Reading the interface of a minibinder against a DUF6869 protein

The starting design is an 85-residue minibinder that rests its second and third helices against a mostly helical surface of its target, a DUF6869 domain-containing protein from Xanthomonadaceae.

Target sequence: MAIEERGIGEIAAAWIALHRLAEASPEREALFWAFCSAHELVLEDPEKAWEMIEEIRRLDGSDLILSNLAAGPLEDLLVAHGERFVDRIEATCRRDQQFRKVLGATWRNGMADALWAHIRAVAAPSW

Starting design: QEVERYPGESDEEYEKRLEIHQARERLKAGLIEALRELKKDYPDLSFEERMKIMDKLAVELAKNEPGLTPVDVNRILNAVMYKYN

Predicted complex (target, then binder):
């Protein structure tokens, strides 16, 4: 099976495994491709990045993973492409309390005032 | 990112939150500077190679910041790599 055929599911699983390895190790280093792939998706293919974020939180709803998801790919997606996703985020928050929780762990970072205000209006309290 | 006292918060609780905020800022600043030096001294490294070096460095710098959890450290590292890589 060719490496270039890695899908969203493979990236999501590897990303989760990476974040469950807190200590520096050869095993952790072997998973950095997933960090890099997730980052590149956020910048270059935001729709696939959204799918990846949805898959990650479907696969692992633990606080460890959800806080990293919020701090990493979700926040990065909002900073880079947030205007594109604001309506979808509001709709998702109305039907999905886990997503509201994840969104509550994002930081403003480089978001514009208007976008950040929208995010804070629909997100669960910061945690 | 100002650290304001919560209503009803004790001096001890506020002081602890301030200490954590300051620890985050120190780690962030250290990682930003280290990444700049890495790119200057070793400009041919790939993104993945820089990530490997910076991941190990974040663990080492975090030893000076015992109040930060692994989640805090990874969150700060991710932000630095996104914004400054």
């Amino acid at each position: 099976m060719a490496i270039e055929e890695r899908g969203i599911g493979e990236i999501a699983a590897a990303w989760i495994a990476l974040h469950r390895l807190a200590e520096a190790s050869p095993e952790r280093e072997a998973l950095f491709w997933a960090f890099c792939s997730a980052h590149e998706l956020v910048l270059e293919d935001p729709e696939k990045a959204w799918e990846m974020i949805e898959e990650i939180r479907r696969l692992d709803g633990s606080d460890l993973i959800l806080s990293n998801l919020a701090a990493g790919p979700l926040e990065d997606l909002l900073v880079a492409h947030g205007e594109r996703f604001v309506d979808r985020i509001e709709a998702t928050c109305r039907r999905d309390q886990q997503f509201r929780k994840v969104l509550g762990a994002t930081w403003r970072n480089g978001m514009a005032d208007a976008l950040w205000a929208h995010i804070r209006a629909v997100a669960a309290p910061s945690w | 990112q100002e650290v304001e006292r919560y209503p009803g918060e004790s001096d001890e609780e506020y002081e602890k939150r301030l200490e954590i905020h300051q620890a985050r800022e120190r780690l962030k600043a250290g990682l930003i500077e280290a990444l700049r030096e890495l790119k200057k001294d070793y400009p041919d490294l790939s993104f993945e190679e820089r990530m490997k070096i910076m991941d190990k460095l974040a663990v080492e710098l975090a030893k000076n910041e015992p109040g930060l959890t692994p989640v805090d450290v990874n969150r700060i590292l991710n932000a630095v790599m996104y914004k400054y890589n």

On the binder's second helix, Phe47 and Met51 lie against a patch formed by target Phe32, Phe35, Cys36 and His39, while Asp55 and Lys56 make salt bridges to target Arg28 and Glu29. The third helix runs from target Ala22 and Leu64, past Phe35, to Asp76 and Asn109.

All structures and binding effects here are computed predictions, with no experimental measurements behind them. Each design is made from and compared with the template, meaning the best design so far, and mutations always refer to binder residues.

Problem 1. Tyr6 lies in a binder loop and has no lasting contact with the target. What does Tyr6→Glu do?

Solution. Predicted affinity is essentially unchanged, and the template stays. Glu6 also remains clear of the target, so its new charge has no partner there.

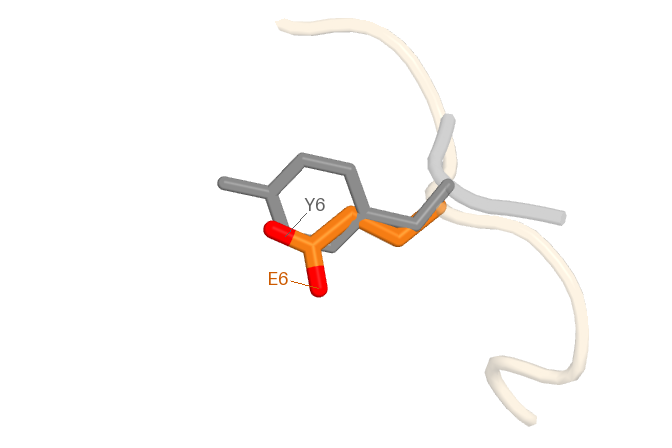
Tyr6→Glu, with no target residue near enough to draw; close-ups show old side chains in gray, new ones in orange and target residues in blue. The close-ups each come from a single predicted structure, whose polar contacts are dashed; the text counts only contacts that most of the models share.

Problem 2. Glu48, on the second helix, rests against target Trp33 and Cys36. How does Glu48→Asp compare?

Solution. It comes out behind in the prediction. Asp48 only grazes target Phe32 and Cys36, and binder Phe47 loses touch with target His39. The charge is the same, so the shorter reach is the likely cause.

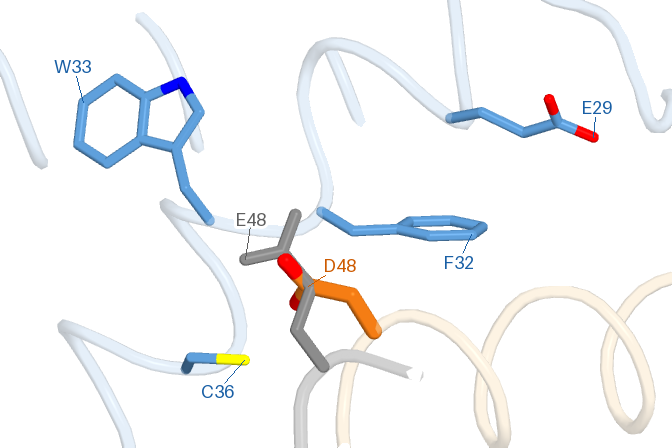
Glu48→Asp beside target Glu29, Phe32, Trp33 and Cys36.

Problem 3. Binder Phe47 contacts target Phe35, Cys36 and His39, and Asn78 on the third helix also meets Phe35. What follows from Phe47→Val with Asn78→Pro?

Solution. Predicted affinity is lower, and the binder cannot be placed reliably. Valine offers less surface than an aromatic ring, and proline tends to disrupt a helix. Either mutation could be responsible.

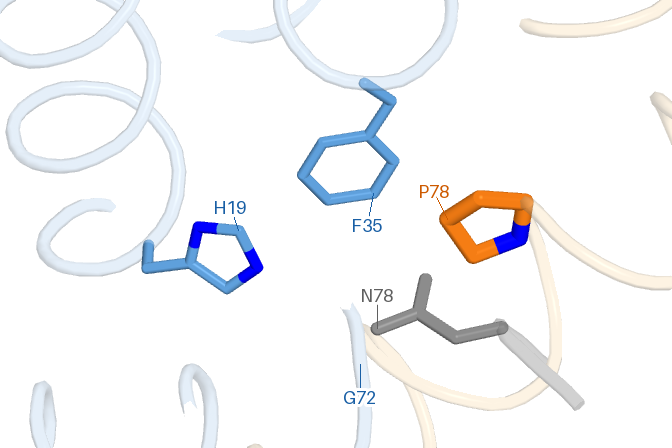
Asn78→Pro with target His19, Phe35 and Gly72.

Problem 4. Binder Asp55 forms a salt bridge with target Arg28 and lies against Phe32. How does Asp55→Leu fare?

Solution. This design falls behind in the prediction, with an uncertain binding position. Leucine might suit the phenylalanine, but it cannot pair with arginine, which suggests that the salt bridge matters.

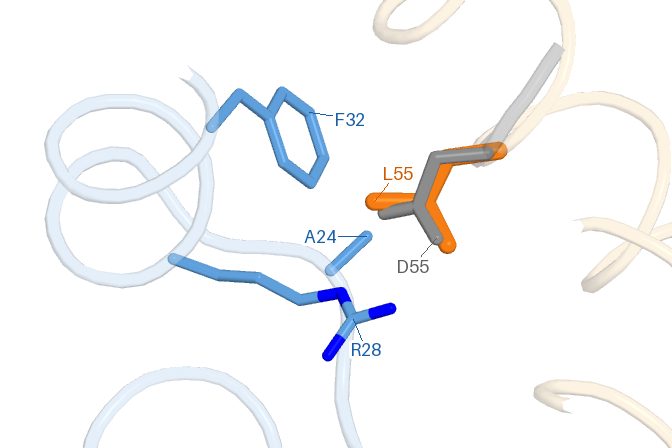
Asp55→Leu, laid onto the template's pose, near target Ala24, Arg28 and Phe32.

Problem 5. Binder Glu33, on the first helix, has no persistent target contact. What is the effect of Glu33→Lys?

Solution. The prediction is about level with the template, which is kept. Lys33 finds no partner on the target either, probably explaining why the charge reversal is tolerated.

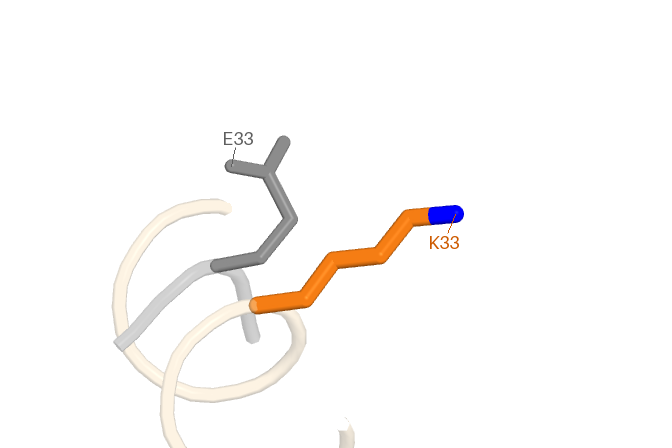
Glu33→Lys, with no target residue within drawing range.

Problem 6. Binder Glu48 touches target Trp33 and Cys36, while Met51 lies across Phe32 and Phe35. What happens with Glu48→Phe and Met51→Ala together?

Solution. Predicted affinity is lower, and no dependable pose emerges. Alanine may leave a gap over the target's aromatic rings, or the new phenylalanine may crowd its neighbors. This design cannot separate those effects.

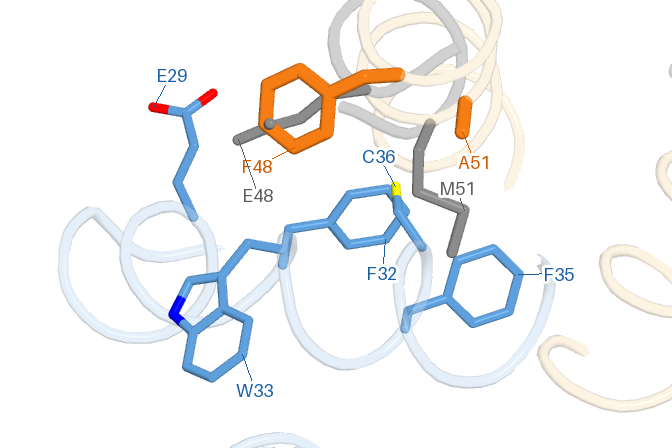
Glu48→Phe and Met51→Ala with target Glu29, Phe32, Trp33, Phe35 and Cys36.

Problem 7. Binder Asp55 pairs with target Arg28 and touches Phe32. Where does Asp55→Lys leave the design?

Solution. Far behind in the prediction, and without a trustworthy pose. Lysine removes the salt bridge and would put a positive charge beside target Arg28. Together with the leucine result, this points to a preference for an acidic side chain.

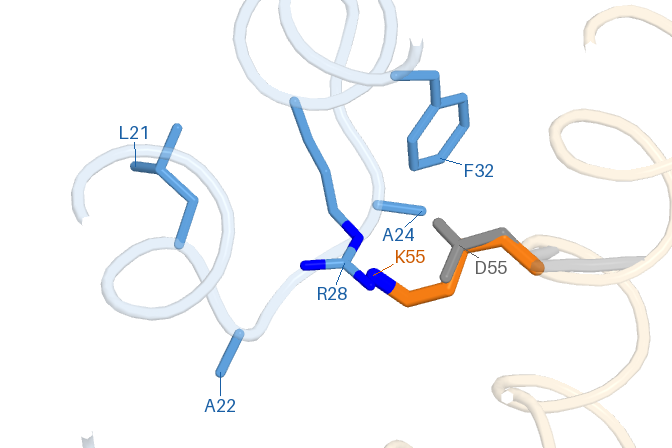
Asp55→Lys, laid onto the template's pose, among target Leu21, Ala22, Ala24, Arg28 and Phe32.

Problem 8. Lys52, on the second helix, lies along target Glu29 and Phe32. What does Lys52→Glu change?

Solution. Predicted affinity is lower, and the binder's placement is unclear. A plausible cause is repulsion between the new carboxylate and target Glu29.

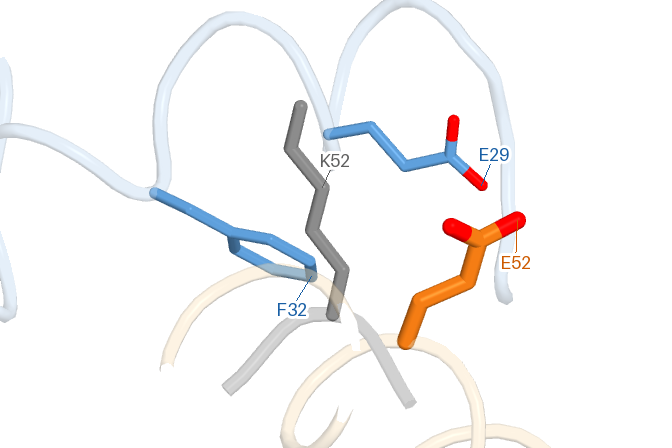
Lys52→Glu next to target Glu29 and Phe32.

Problem 9. Pro70, on the third helix, sits against target Ala22. How does Pro70→Ala compare?

Solution. The prediction scarcely moves, so proline stays. Ala70 just brushes target Ala22, suggesting that this small contact contributes little.

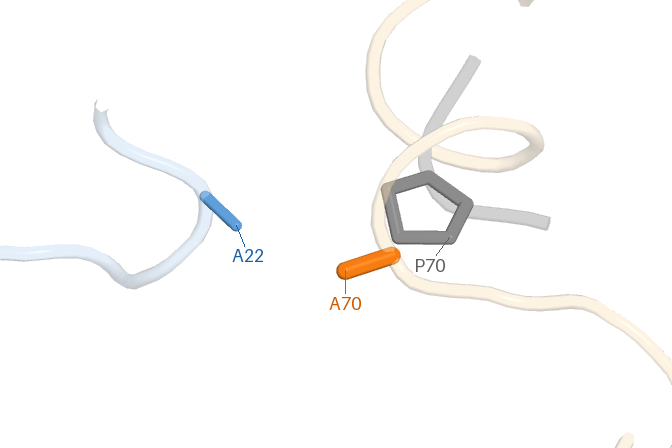
Pro70→Ala beside target Ala22.

Problem 10. Binder Lys52 contacts target Glu29 and Phe32, and Lys83 on the third helix reaches Asn109. What comes of Lys52→Phe with Lys83→Arg?

Solution. Predicted affinity is much the same, and neither mutation is kept. Phe52 retains the lysine's partners, while Arg83 has no stable contact. The binder shifts, bringing its Arg24, Phe47 and Met51 against target Trp107, Glu40 and Cys36, respectively, but parting Pro70 from target Ala22 and Met81 from target Phe35. Gains and losses may cancel, and a positive charge at position 52 seems dispensable in this combination.

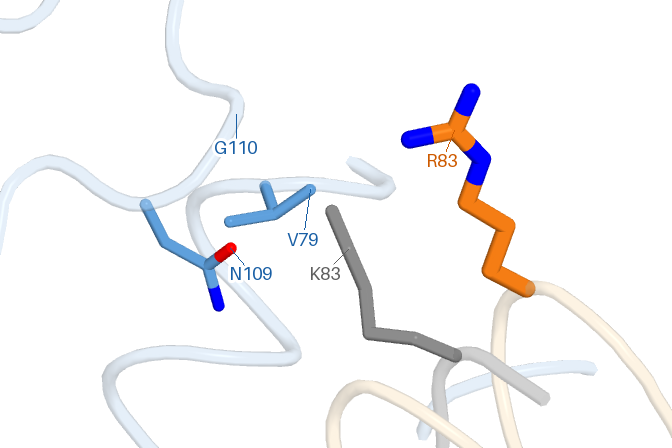
Lys83→Arg near target Val79, Asn109 and Gly110.

Problem 11. On the third helix, Val71 contacts target Leu64, and Arg75 only skims target Ala71, Ala105 and Trp107. What do Val71→Tyr and Arg75→Tyr do together?

Solution. The design comes out ahead in the prediction and becomes the template. Tyr71 hydrogen-bonds to the backbone of target Arg20 and lies against Arg20, Ala22 and Leu64. Tyr75 settles onto target Ser67, Asn68 and Ala71. Broad rings with polar tips probably cover this partly polar surface more fully, though the gain belongs to the pair.

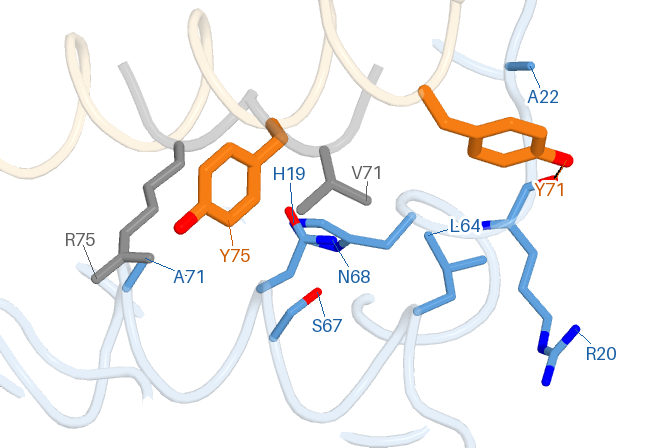
Val71→Tyr and Arg75→Tyr with target His19, Arg20, Ala22, Leu64, Ser67, Asn68 and Ala71.

Problem 12. In this template, Tyr82 on the third helix hydrogen-bonds to target Trp15 and contacts Phe35, His39, Gly72, Pro73 and Asp76. How does Tyr82→Leu fare?

Solution. Predicted affinity is much lower. Leu82 retains only target Phe35 and His39, and the binder moves: its Phe47 leaves those same residues, and its Met51 leaves Phe35. The penalty may come from this wider loosening as well as from the missing ring and hydroxyl.

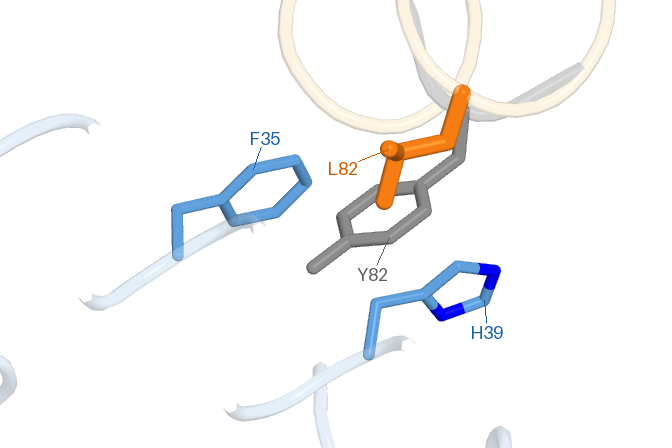
Tyr82→Leu with target Phe35 and His39, the old binder laid onto the new pose.

Problem 13. Asn74, on the third helix, hydrogen-bonds to the backbone of target Leu21 and Ala22. What results from Asn74→Thr?

Solution. The prediction puts this design behind. Thr74 touches target His19 and hydrogen-bonds to Arg28, but the backbone bonds are gone. Binder Tyr75 also loses target Ser67, and binder Lys83 loses target Asn109. Asparagine's longer amide side chain seems better suited to holding the target loop.

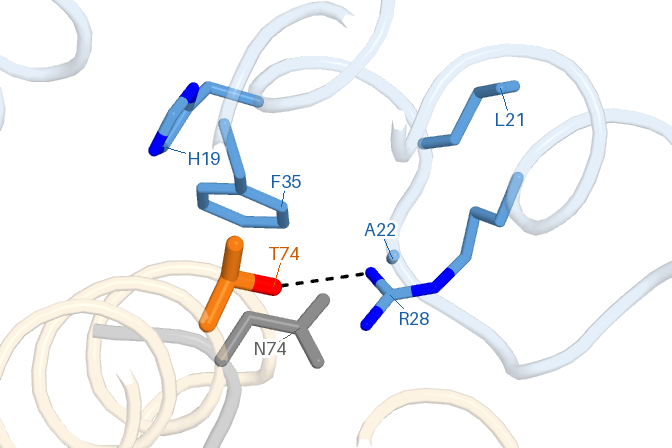
Asn74→Thr among target His19, Leu21, Ala22, Arg28 and Phe35.

Problem 14. Binder Lys83 now hydrogen-bonds to the backbone of target Ala71, touches Glu75 and Asn109, and forms salt bridges with Glu75 and Asp76. What does Lys83→Arg do alone?

Solution. Predicted affinity is higher, and Arg83 enters the template. It keeps the lysine's interactions except for the salt bridge to target Asp76, so the contacts do not explain the gain. Arginine's broad, flat charged group may simply fit this acidic site better.

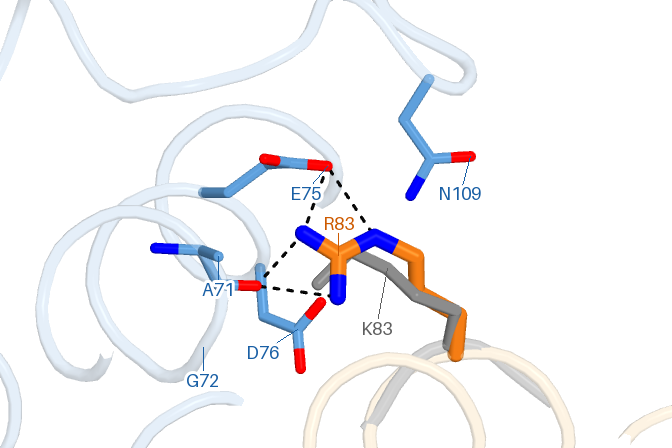
Lys83→Arg with target Ala71, Gly72, Glu75, Asp76 and Asn109.

Problem 15. Binder Asn74 bonds to the backbone of target Leu21 and Ala22, and binder Tyr75 covers target Ser67, Asn68 and Ala71. What follows from Asn74→Ser with Tyr75→Arg?

Solution. The pair lands far behind in the prediction. Ser74 hydrogen-bonds to target Asn68 instead, while Arg75 touches target Ala71 and bonds to the backbone of Ala105 and Trp127. Binder Asp55 gains packing against target Arg28, but binder Lys52, Pro70 and Tyr71 lose their respective links to target Glu29, Ala22 and the Arg20 backbone. A looser hold on the target loop is a likely factor, though neither mutation can be singled out.

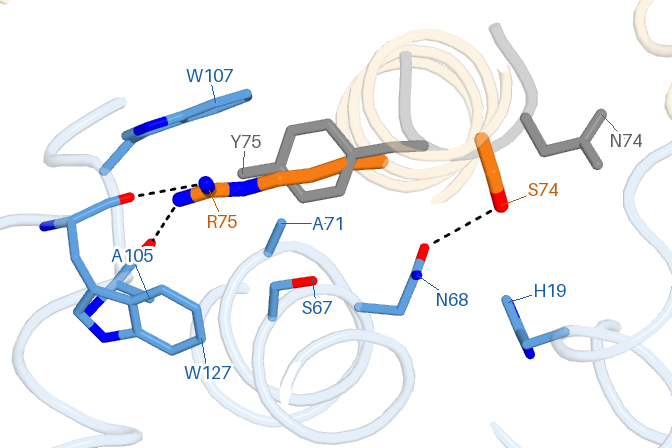
Asn74→Ser and Tyr75→Arg near target His19, Ser67, Asn68, Ala71, Ala105, Trp107 and Trp127.

Problem 16. Val59, on the second helix, makes only glancing contact with target Ala24. How does Val59→Arg compare?

Solution. It comes out ahead in the prediction and is carried forward. Arg59 lies against target Ala24 and hydrogen-bonds to the backbone of Ala22. Reaching this loop apparently outweighs any repulsion from nearby target Arg28.

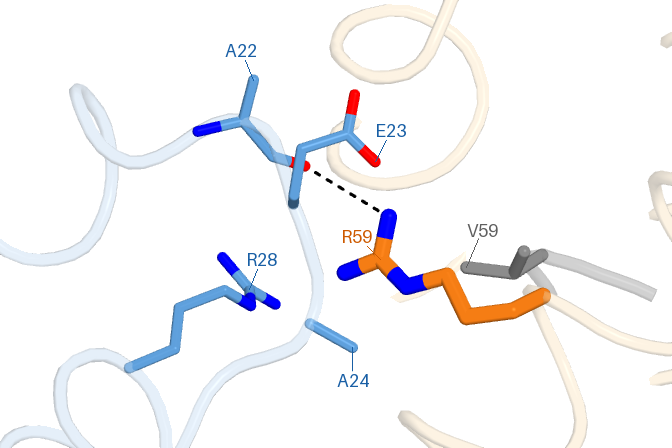
Val59→Arg beside target Ala22, Glu23, Ala24 and Arg28.

Problem 17. With Arg59 and Arg83 in the template, binder Tyr82 still bonds to target Trp15 and touches Phe35, His39, Gly72, Pro73 and Asp76. What does Tyr82→Leu do in this setting?

Solution. Here predicted affinity is higher, and Leu82 joins the template. It contacts target Phe35, His39 and Gly72, while binder Tyr75 gains a hydrogen bond to target Trp107. The earlier losses at binder Phe47 and Met51 do not recur. Perhaps the added arginines steady the binder enough to accommodate leucine, although the contacts do not settle why the result reverses.

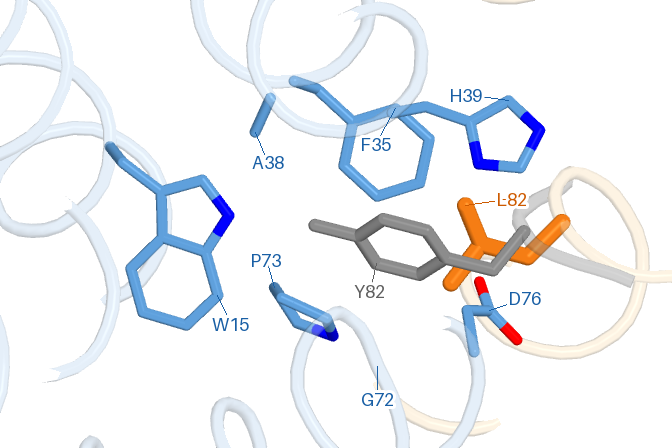
Tyr82→Leu with target Trp15, Phe35, Ala38, His39, Gly72, Pro73 and Asp76.

Problem 18. Neither Tyr6 in its loop nor Ile76 on the third helix keeps contact with the target. What is the effect of Tyr6→Glu with Ile76→Ala?

Solution. Predicted affinity is far lower, with no reliable pose. Target contacts offer no explanation. Because Tyr6→Glu made little difference in the starting design, suspicion falls on Ile76→Ala, which might undermine the binder's own packing, but that mutation is not tested alone.

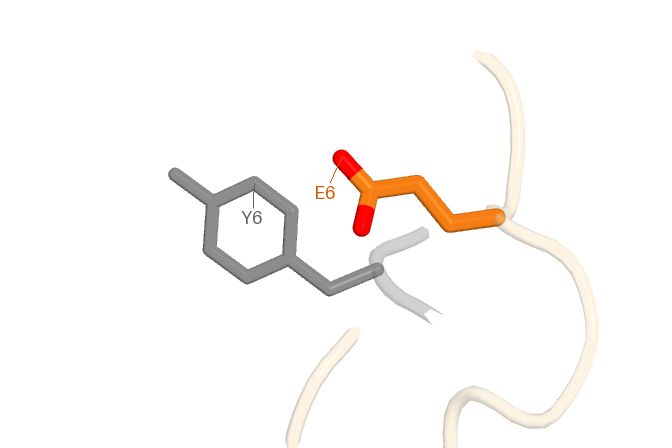
Tyr6→Glu, with no target residue close enough to show.

Problem 19. Binder Tyr75 now rests on target Ala71 and hydrogen-bonds to Trp107. How does Tyr75→Arg fare by itself?

Solution. It comes out far behind in the prediction. Arg75 touches target Ala71 and Trp107, forms a salt bridge with Glu75 and bonds to the Ala105 backbone, but the binder shifts. Its Glu48 and Met51 gain target Cys36, and its Tyr71 gains target Ser67, while its Phe47, Lys52 and Arg59 lose target Phe35, Glu29 and Ala24, respectively. Arginine's attractive local contacts seem to come at the expense of the overall fit.

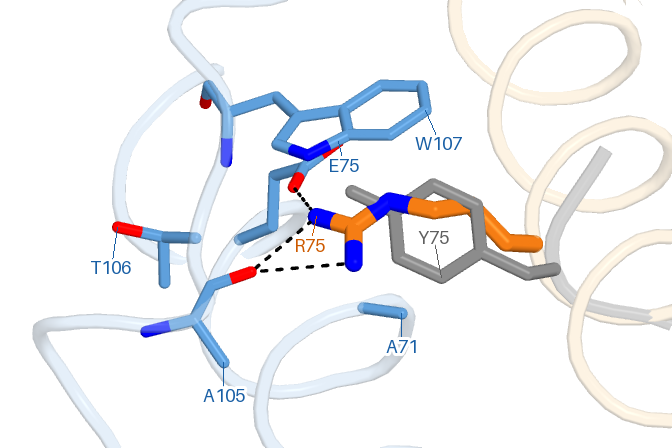
Tyr75→Arg with target Ala71, Glu75, Ala105, Thr106 and Trp107, the old binder laid onto the new pose.

The best design overall is the one from Problem 17, carrying Val59→Arg, Val71→Tyr, Arg75→Tyr, Tyr82→Leu and Lys83→Arg. Its predicted affinity is far higher than the starting design's, and its interface is modelled with confidence.

Final design: QEVERYPGESDEEYEKRLEIHQARERLKAGLIEALRELKKDYPDLSFEERMKIMDKLARELAKNEPGLTPYDVNYILNAVMLRYN

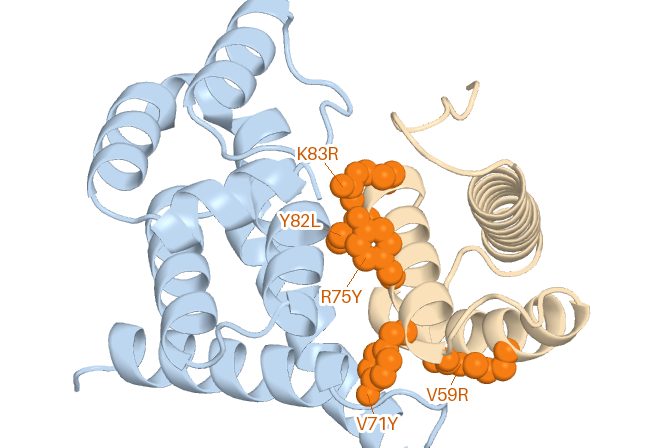
The final complex, with the target in pale blue, the binder in pale orange and the side chains that differ from the start as orange spheres.

On the binder's second helix, the predictions favor keeping large hydrophobic side chains, Phe47 and Met51, over the target patch around Phe35, although each is replaced only alongside another mutation. They favor glutamate's reach at position 48, an acid at 55 facing target Arg28, and arginine at 59 reaching the target's Ala22 backbone. Binder Lys56 keeps its salt bridge to target Glu29 but is untested.

On the third helix, they favor tyrosines at 71 and 75, asparagine at 74 to hold the backbone of target Leu21 and Ala22, and arginine at 83, which pairs with target Glu75 and Asp76 in the final model. Leucine at 82 is preferred only in the template that already has Arg59 and Arg83.

The predictions argue against an acid at binder position 52, leucine or lysine at 55, threonine at 74 and a return to arginine at 75. They also advise caution about trimming Ile76, even though it has no steady target contact. Above all, they favor side chains that add contacts while leaving both helices seated on the target.